# Mutations in a minibinder against a Pseudoclavibacter tail assembly chaperone

A tryptophan, set among hydrophobic side chains on a helical surface, marked the site on the target, a tail assembly chaperone from Pseudoclavibacter. The starting design, a 72-residue minibinder, lay across this surface with its first helix. All structures and effects described here were predicted, and no binding measurements contributed.

Target sequence: MTAPRKTTTRRPAAKTAPALVVDEIDLADLDFDNWSEEDEQAALVRLQEELKPKFLIVEKSVAAKFPSGFIIKTSVDIQYDKLTEITAAGEQADDQIMAVLEFLGQGDEVAELQRQGIVSVMAFAQKYFEVWQKVAGAPMGESRGSTGS

Starting design: NLSKKVKLYFFKEKLKFLKAHYLFQKEQTRIIIEHKNGGSSEETEREIEREDRRLERISERNVEQAIEDFEQ

Here is the predicted structure of the unmutated complex.
Amino acid sequence: MTAPRKTTTRRPAAKTAPALVVDEIDLADLDFDNWSEEDEQAALVRLQEELKPKFLIVEKSVAAKFPSGFIIKTSVDIQYDKLTEITAAGEQADDQIMAVLEFLGQGDEVAELQRQGIVSVMAFAQKYFEVWQKVAGAPMGESRGSTGS
Amino acid sequence: NLSKKVKLYFFKEKLKFLKAHYLFQKEQTRIIIEHKNGGSSEETEREIEREDRRLERISERNVEQAIEDFEQ
């Protein structure tokens, strides 16, 4: 879900006490009175960078380190006979990325992905799809002149 | 509650995701059809084109849904 325990961190402003998973910043020190448009734009840029996993491509795989510190490595080397199973998992992208992980025996990682922020998970799926289709659709239409991978 | 700029950021990220997913499905489907049919032929290309149109419609519907969600 998108509206995290903090989304906006504002929701439970009245419940300041002890849920201190967020100990980098003391909430009482936040300056709500001097927030400018420039401050907001800078924060949006930082948010964009902070929510995305960091990616590497290694050993026929996309490796992703999530903001939480969770690391997953998912192969793009998928056997032909499994492609039909992945497409049959449903038309939704999250179904398909989860099917890939289940097929690769990464069911424990599926459970952990479900605990990550939704923006981060979707960025992971996007990166995996991009890498996979670029590898699978590498230029092959020299005589056709049409491939768009 | 969220600022307009944050809402727009998530909308743009959703659109990038939908495009990546569409291209993944398109390439995946082409490979499956070519392998099933033993390579390229007129009949194979027609089948690929038919599936491309189906996937495109699904992608368009998903984009329309994302627009509706953004405009709520």

Each candidate was built on and compared with the incumbent, the best design so far. Mutations always refer to the binder and lay in its first helix unless otherwise stated.

## Along the first helix

The Ala20→Tyr, Gln25→His, Ile31→Phe variant was predicted to bind less strongly. Ala20 had grazed target Gln126, Phe129 and Glu130, Gln25 had brushed Glu91 and Gln96, and Ile31 had rested on Tyr80. No reliable pose emerged. The added rings may have crowded the interface, but their effects could not be separated.

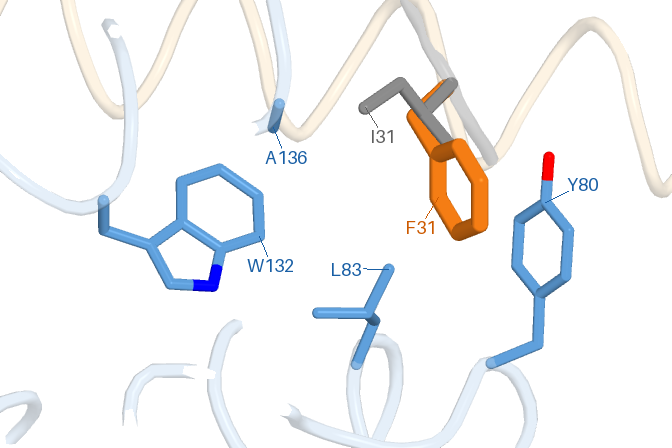
Ile31→Phe overlaid on the earlier pose, with the old side chain in gray, the new in orange, and target Tyr80, Leu83, Trp132 and Ala136 in blue. These views use one predicted model apiece and draw its polar contacts as dashes; the description keeps to bonds found in a majority of the models.

Relative to the incumbent, Asn1→Asp with Lys5→Leu and Ser40→Gln was expected to bind worse. Loop residues Asn1 and Ser40 had no stable target partners, whereas Lys5 formed a salt bridge with target Glu37. Leucine cannot pair with a carboxylate, which may have contributed, although the variant's placement was uncertain.

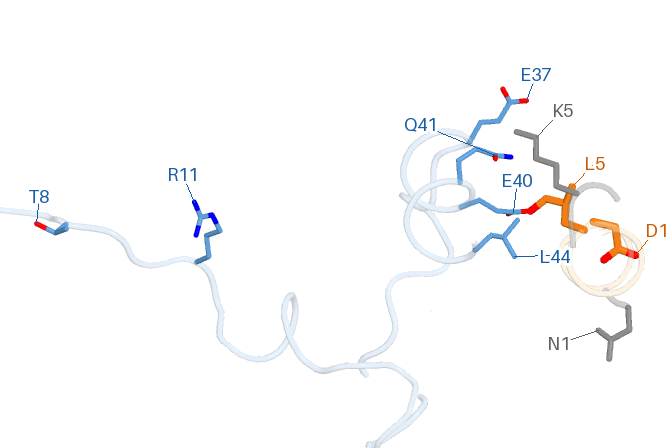
Lys5→Leu and Asn1→Asp, shown with target Glu37, Glu40, Gln41 and Leu44.

Tyr9→Lys lowered predicted affinity. The tyrosine had packed against target Gln48, and the lysine variant had no dependable pose. A flexible, charged chain was presumably a poor substitute for the flat ring.

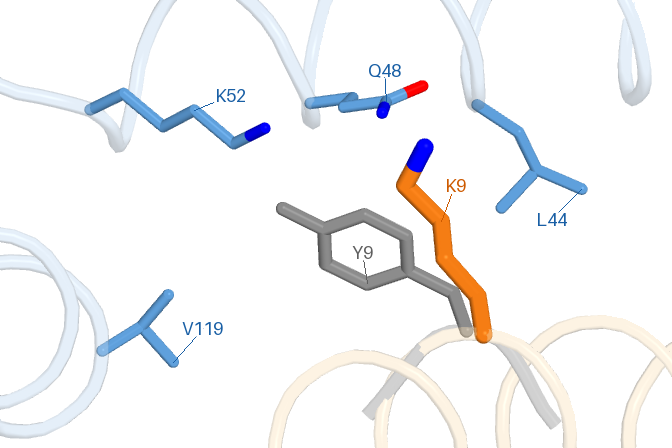
Tyr9→Lys overlaid on the earlier pose, with target Leu44, Gln48, Lys52 and Val119.

The Phe17→Arg, Gln28→Glu variant was predicted to bind more weakly. Phe17 had nestled among target Ala93, Met122, Gln126 and Phe129, and Gln28 against Leu83, Thr87 and Trp132. The complex could not be modelled with confidence. Both mutations put charge into largely nonpolar surroundings, where shedding water is costly.

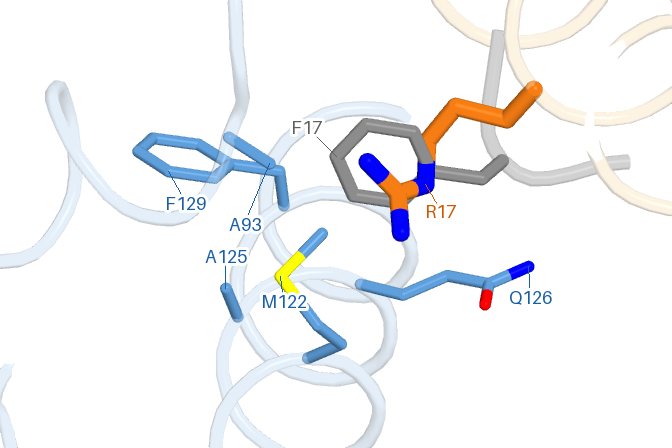
Phe17→Arg, shown with target Ala93, Met122, Ala125, Gln126 and Phe129.

Against the incumbent, Lys16→Ile with Glu27→Pro was computed to bind worse. Lys16 had only skimmed target Gln126, while Glu27 lay on Trp132 and Gly137. No trustworthy pose was obtained. Proline lacks the amide hydrogen needed within a helix and may have distorted this stretch.

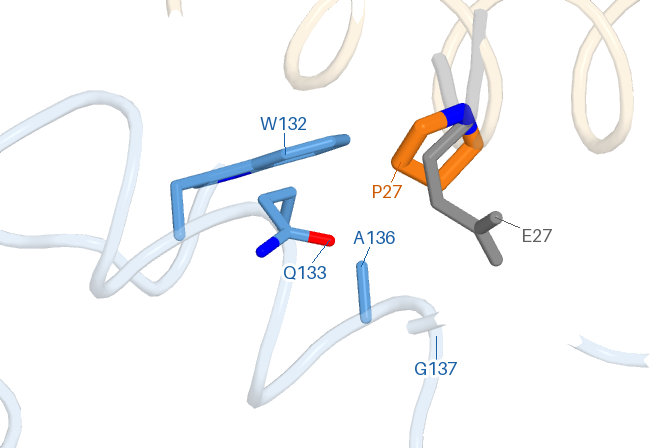
Glu27→Pro overlaid on the earlier pose, with target Trp132, Gln133, Ala136 and Gly137.

## The Trp132 and Met122 surfaces

Lys14→Trp with Gln28→Ala raised predicted affinity greatly, and this candidate became the incumbent. Neither lysine nor tryptophan at position 14 held a steady target contact. Ala28 gave up the glutamine's contacts with target Leu83 and Thr87 but kept Trp132, which binder Ile31 now also reached. A small, helix-favoring residue may have let the helix settle closer, although neither mutation was tested alone.

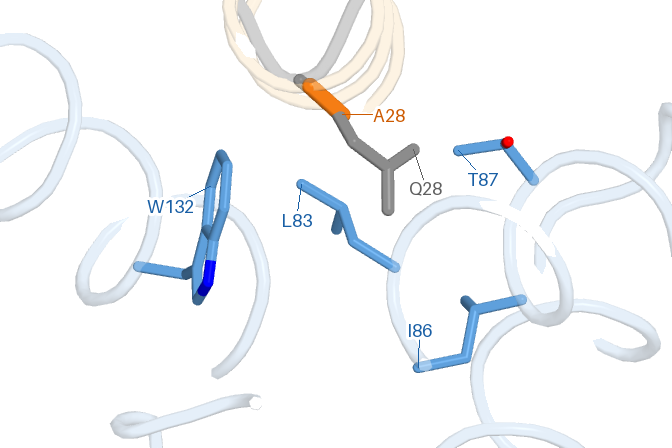
Gln28→Ala, shown with target Leu83, Ile86, Thr87 and Trp132.

The Tyr9→Phe, Glu13→Gln, Leu23→Ile variant was predicted to bind less strongly. Phe9 kept target Gln48 and added Leu44, and Ile23 preserved the leucine's contact with Gln133. Neutral Gln13 lost the salt bridge to target Lys52 and only brushed Gln48 and Met122. The pose also shifted, drawing binder Phe17 off Gln126, so no single cause could be assigned.

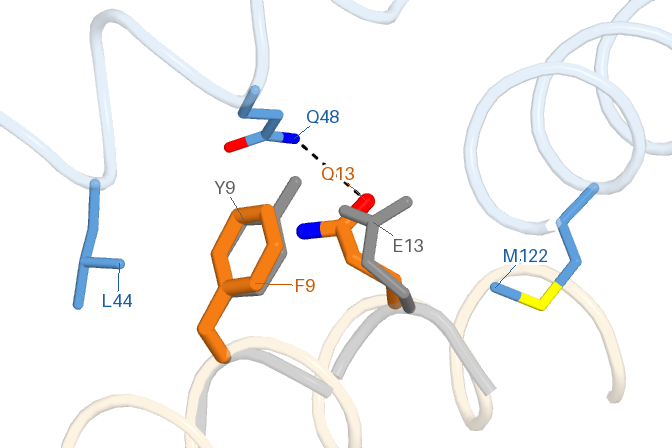
Tyr9→Phe and Glu13→Gln, with the old binder overlaid on the new pose beside target Leu44, Gln48 and Met122.

Relative to the incumbent, Phe17→Asp with Ala28→Val and Ile32→Asp was expected to bind far worse. Phe17 had covered target Ala93, Met122 and Gln126, Ala28 had touched Trp132, and Ile32 had packed on Leu83 and Thr84. No convincing pose remained. The aspartates replaced hydrophobic packing with charge, and the branched valine may also have fitted poorly.

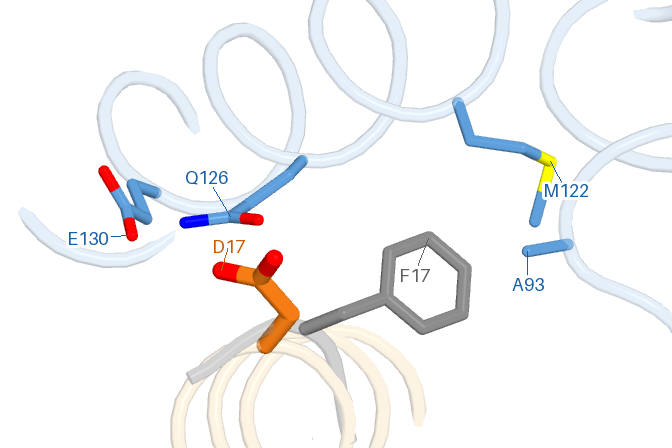
Phe17→Asp overlaid on the earlier pose, with target Ala93, Met122, Gln126 and Glu130.

Ala28→Glu sharply reduced predicted affinity. The alanine had sat against target Trp132, and the glutamate variant could not be placed reliably. This single mutation suggested that the space beside the indole ring did not suit a longer, charged side chain.

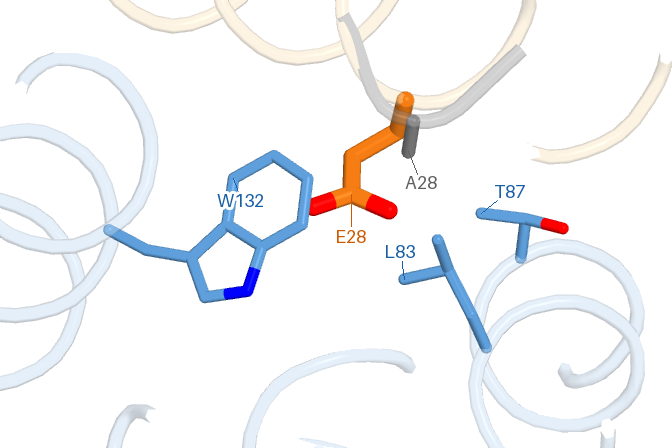
Ala28→Glu overlaid on the earlier pose, with target Leu83, Thr87 and Trp132.

The Phe17→Tyr variant was predicted to bind about as strongly as the incumbent, which was retained. The ring kept target Ala93 and Met122 and exchanged Gln126 for Ala125, with small gains and losses elsewhere. The position apparently tolerated a hydroxyl group on its aromatic ring without profiting from it.

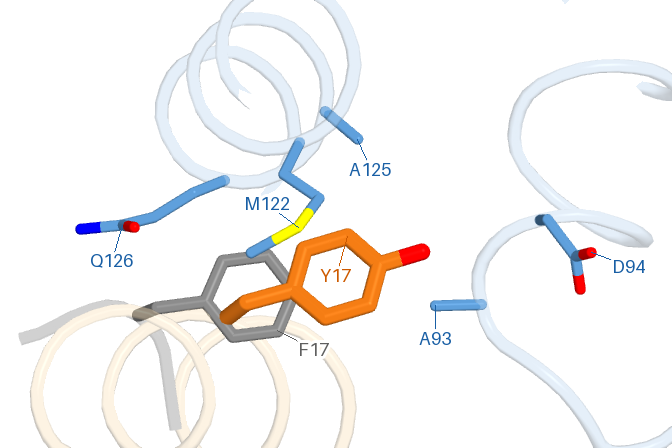
Phe17→Tyr, shown with target Ala93, Asp94, Met122, Ala125 and Gln126.

## The flanks of the interface

Compared with the incumbent, Tyr9→Phe with Arg30→Tyr and Ser59→His was computed to bind better, and all three were carried forward. Phe9 stayed on target Gln48, and binder Phe10 gained Val119. Tyr30 lost the arginine's glancing contact with Ala136, while position 59, in the second helix, had no steady partner before or after. These modest changes did not clearly explain the gain, and Phe9 had also appeared in a weaker candidate.

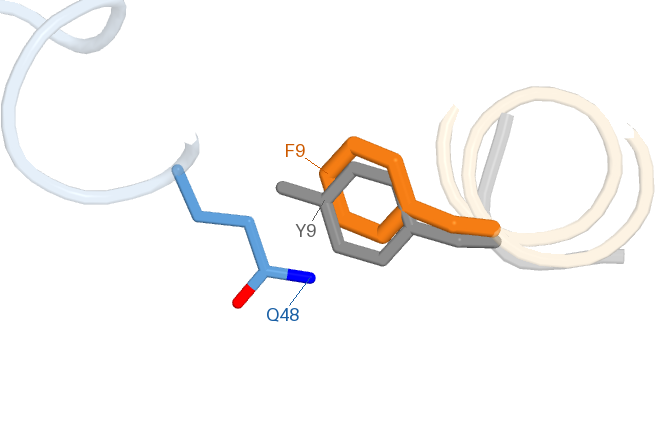
Tyr9→Phe beside target Gln48, with the old binder overlaid on the new pose.

Ile32→Val lowered predicted affinity. Valine kept the backbone hydrogen bond to target Tyr80 and the packing on Tyr80, Leu83 and Thr84, but no longer reached Thr87. Farther away, binder Lys5 lost its salt bridge to Glu37. Isoleucine's extra carbon probably filled this patch more completely.

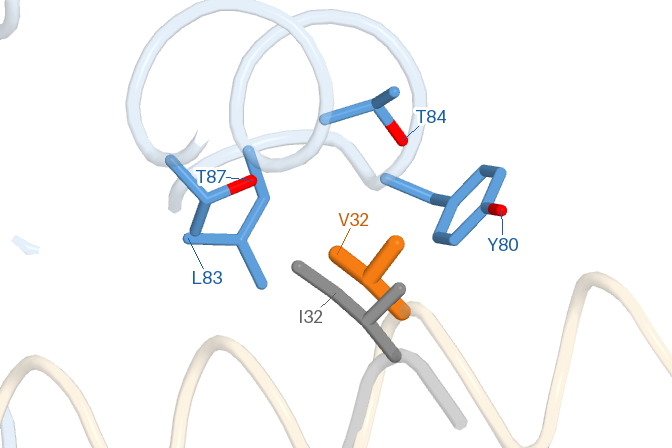
Ile32→Val, shown with target Tyr80, Leu83, Thr84 and Thr87.

The Ala20→Arg variant was predicted to bind much less strongly. Arginine retained the alanine's contacts with target Gln126 and Glu130, and added Phe129 and a backbone hydrogen bond to Gln133. However, binder His21 left Phe129, Leu23 left Gln133, and the Glu13 salt bridge to Lys52 disappeared. The long side chain seemed to gain contacts at its neighbors' expense, consistent with limited room at this position.

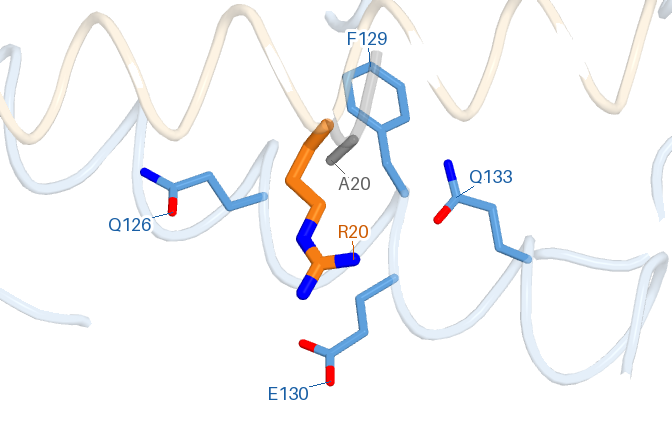
Ala20→Arg, shown with target Gln126, Phe129, Glu130 and Gln133.

Relative to the incumbent, Leu2→Pro with Leu23→Pro and Glu34→Asp was expected to bind far worse. Pro2 lost the leucine's packing on target Glu40, Pro23 still touched Gln133, and position 34 remained without a stable partner. Binder Ala28 lost Trp132, and Lys16 approached the like-charged target Lys52. Strain from a mid-helix proline was a plausible cause, though not an isolated one.

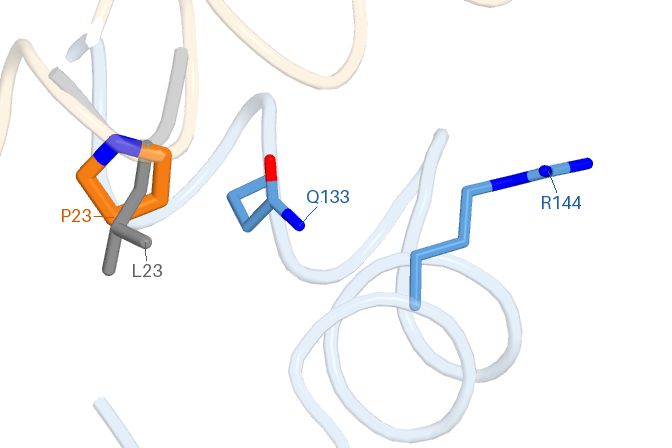
Leu23→Pro, shown with target Gln133 and Arg144.

## The pocket beside Phe129

Glu13→Asp with His21→Phe and Leu23→Ala reduced predicted affinity. The shorter Asp13 lost the salt bridge to target Lys52 and only grazed Val119, while Ala23 traded packing on Gln133 for a backbone hydrogen bond. Phe21 gave up the histidine's hydrogen bond to Gln96 and its contacts with Gln92 and Ala93, packing instead on Gln96, Val100 and Phe129. This candidate alone could not show which mutation was costly.

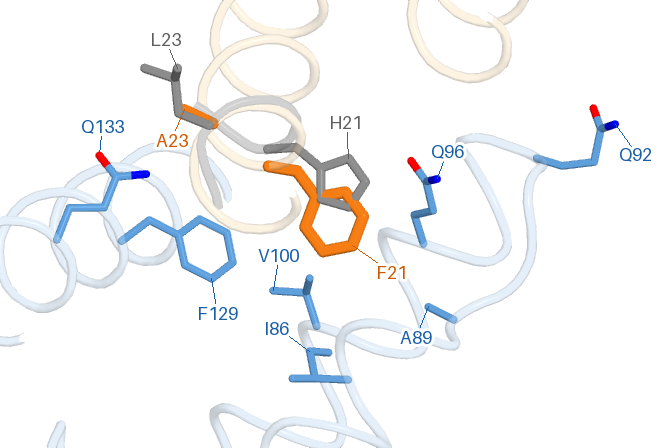
His21→Phe and Leu23→Ala, shown with target Ile86, Ala89, Gln96, Val100, Phe129 and Gln133.

The His21→Phe variant was predicted to bind more strongly and became the incumbent. The hydrogen bond to target Gln96 was again lost, but the ring now packed among Ile86, Ala89, Gln96, Val100 and Phe129. Binder Phe9 also gained Leu51 and Val119, and Phe10 gained Met122. A nonpolar ring apparently suited this pocket better than a polar imidazole. The preceding loss therefore pointed to Asp13, Ala23 or both, although the Lys52 salt bridge was absent here too and so seemed dispensable.

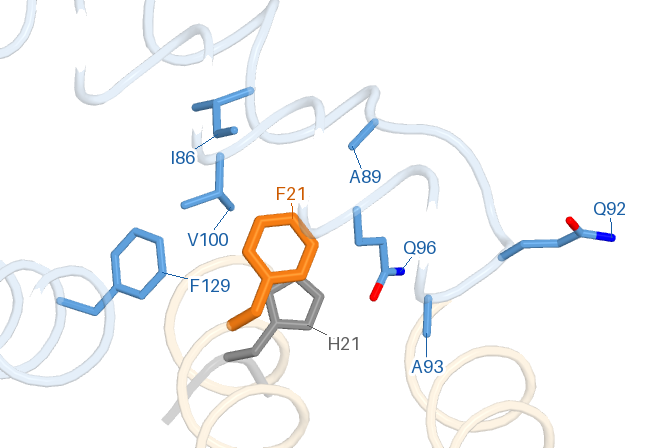
His21→Phe, shown with target Ile86, Ala89, Gln92, Ala93, Gln96, Val100 and Phe129.

## The complete interface

The best design carried Tyr9→Phe, Lys14→Trp, His21→Phe, Gln28→Ala, Arg30→Tyr and Ser59→His. It was predicted to bind far more strongly than the starting design, with a confidently modelled interface.

Final design: NLSKKVKLFFFKEWLKFLKAFYLFQKEATYIIIEHKNGGSSEETEREIEREDRRLERIHERNVEQAIEDFEQ

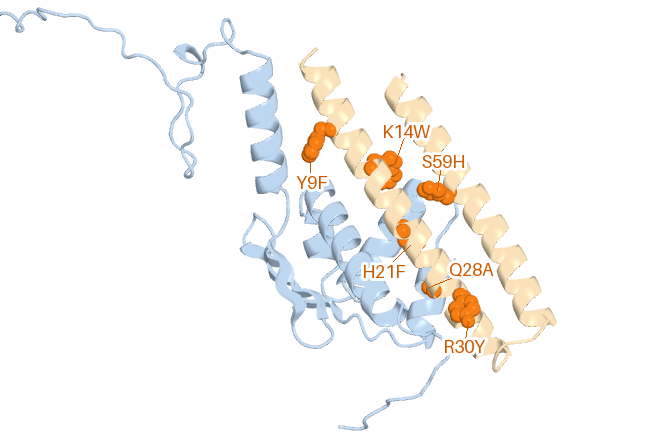
The final complex, with the target in pale blue, the binder in pale orange, and side chains that differ from the start as orange spheres.

The predictions favored a continuous helix presenting a largely aromatic face. Phe9 and Phe10 covered target Leu51, Val119 and Met122. Trp14, initially without a partner, ended against Ala93, Ile97 and Met122, beside Phe17, where tyrosine served about equally well. Position 21 preferred phenylalanine to histidine in the pocket lined by Ile86, Val100 and Phe129. Phe24 and Ile31 lay against Leu83 and Trp132, and position 32 preferred isoleucine to valine beside Tyr80 and Thr87. From the second helix, Asn62 added hydrogen bonds to Gln96 and the target backbone.

Between the large side chains, the models favored alanine at positions 20 and 28. They disfavored arginine at position 20 and charge at positions 9 and 28. Charge at positions 17 and 32 and prolines within the helix also appeared best avoided, although these were tested only alongside other mutations.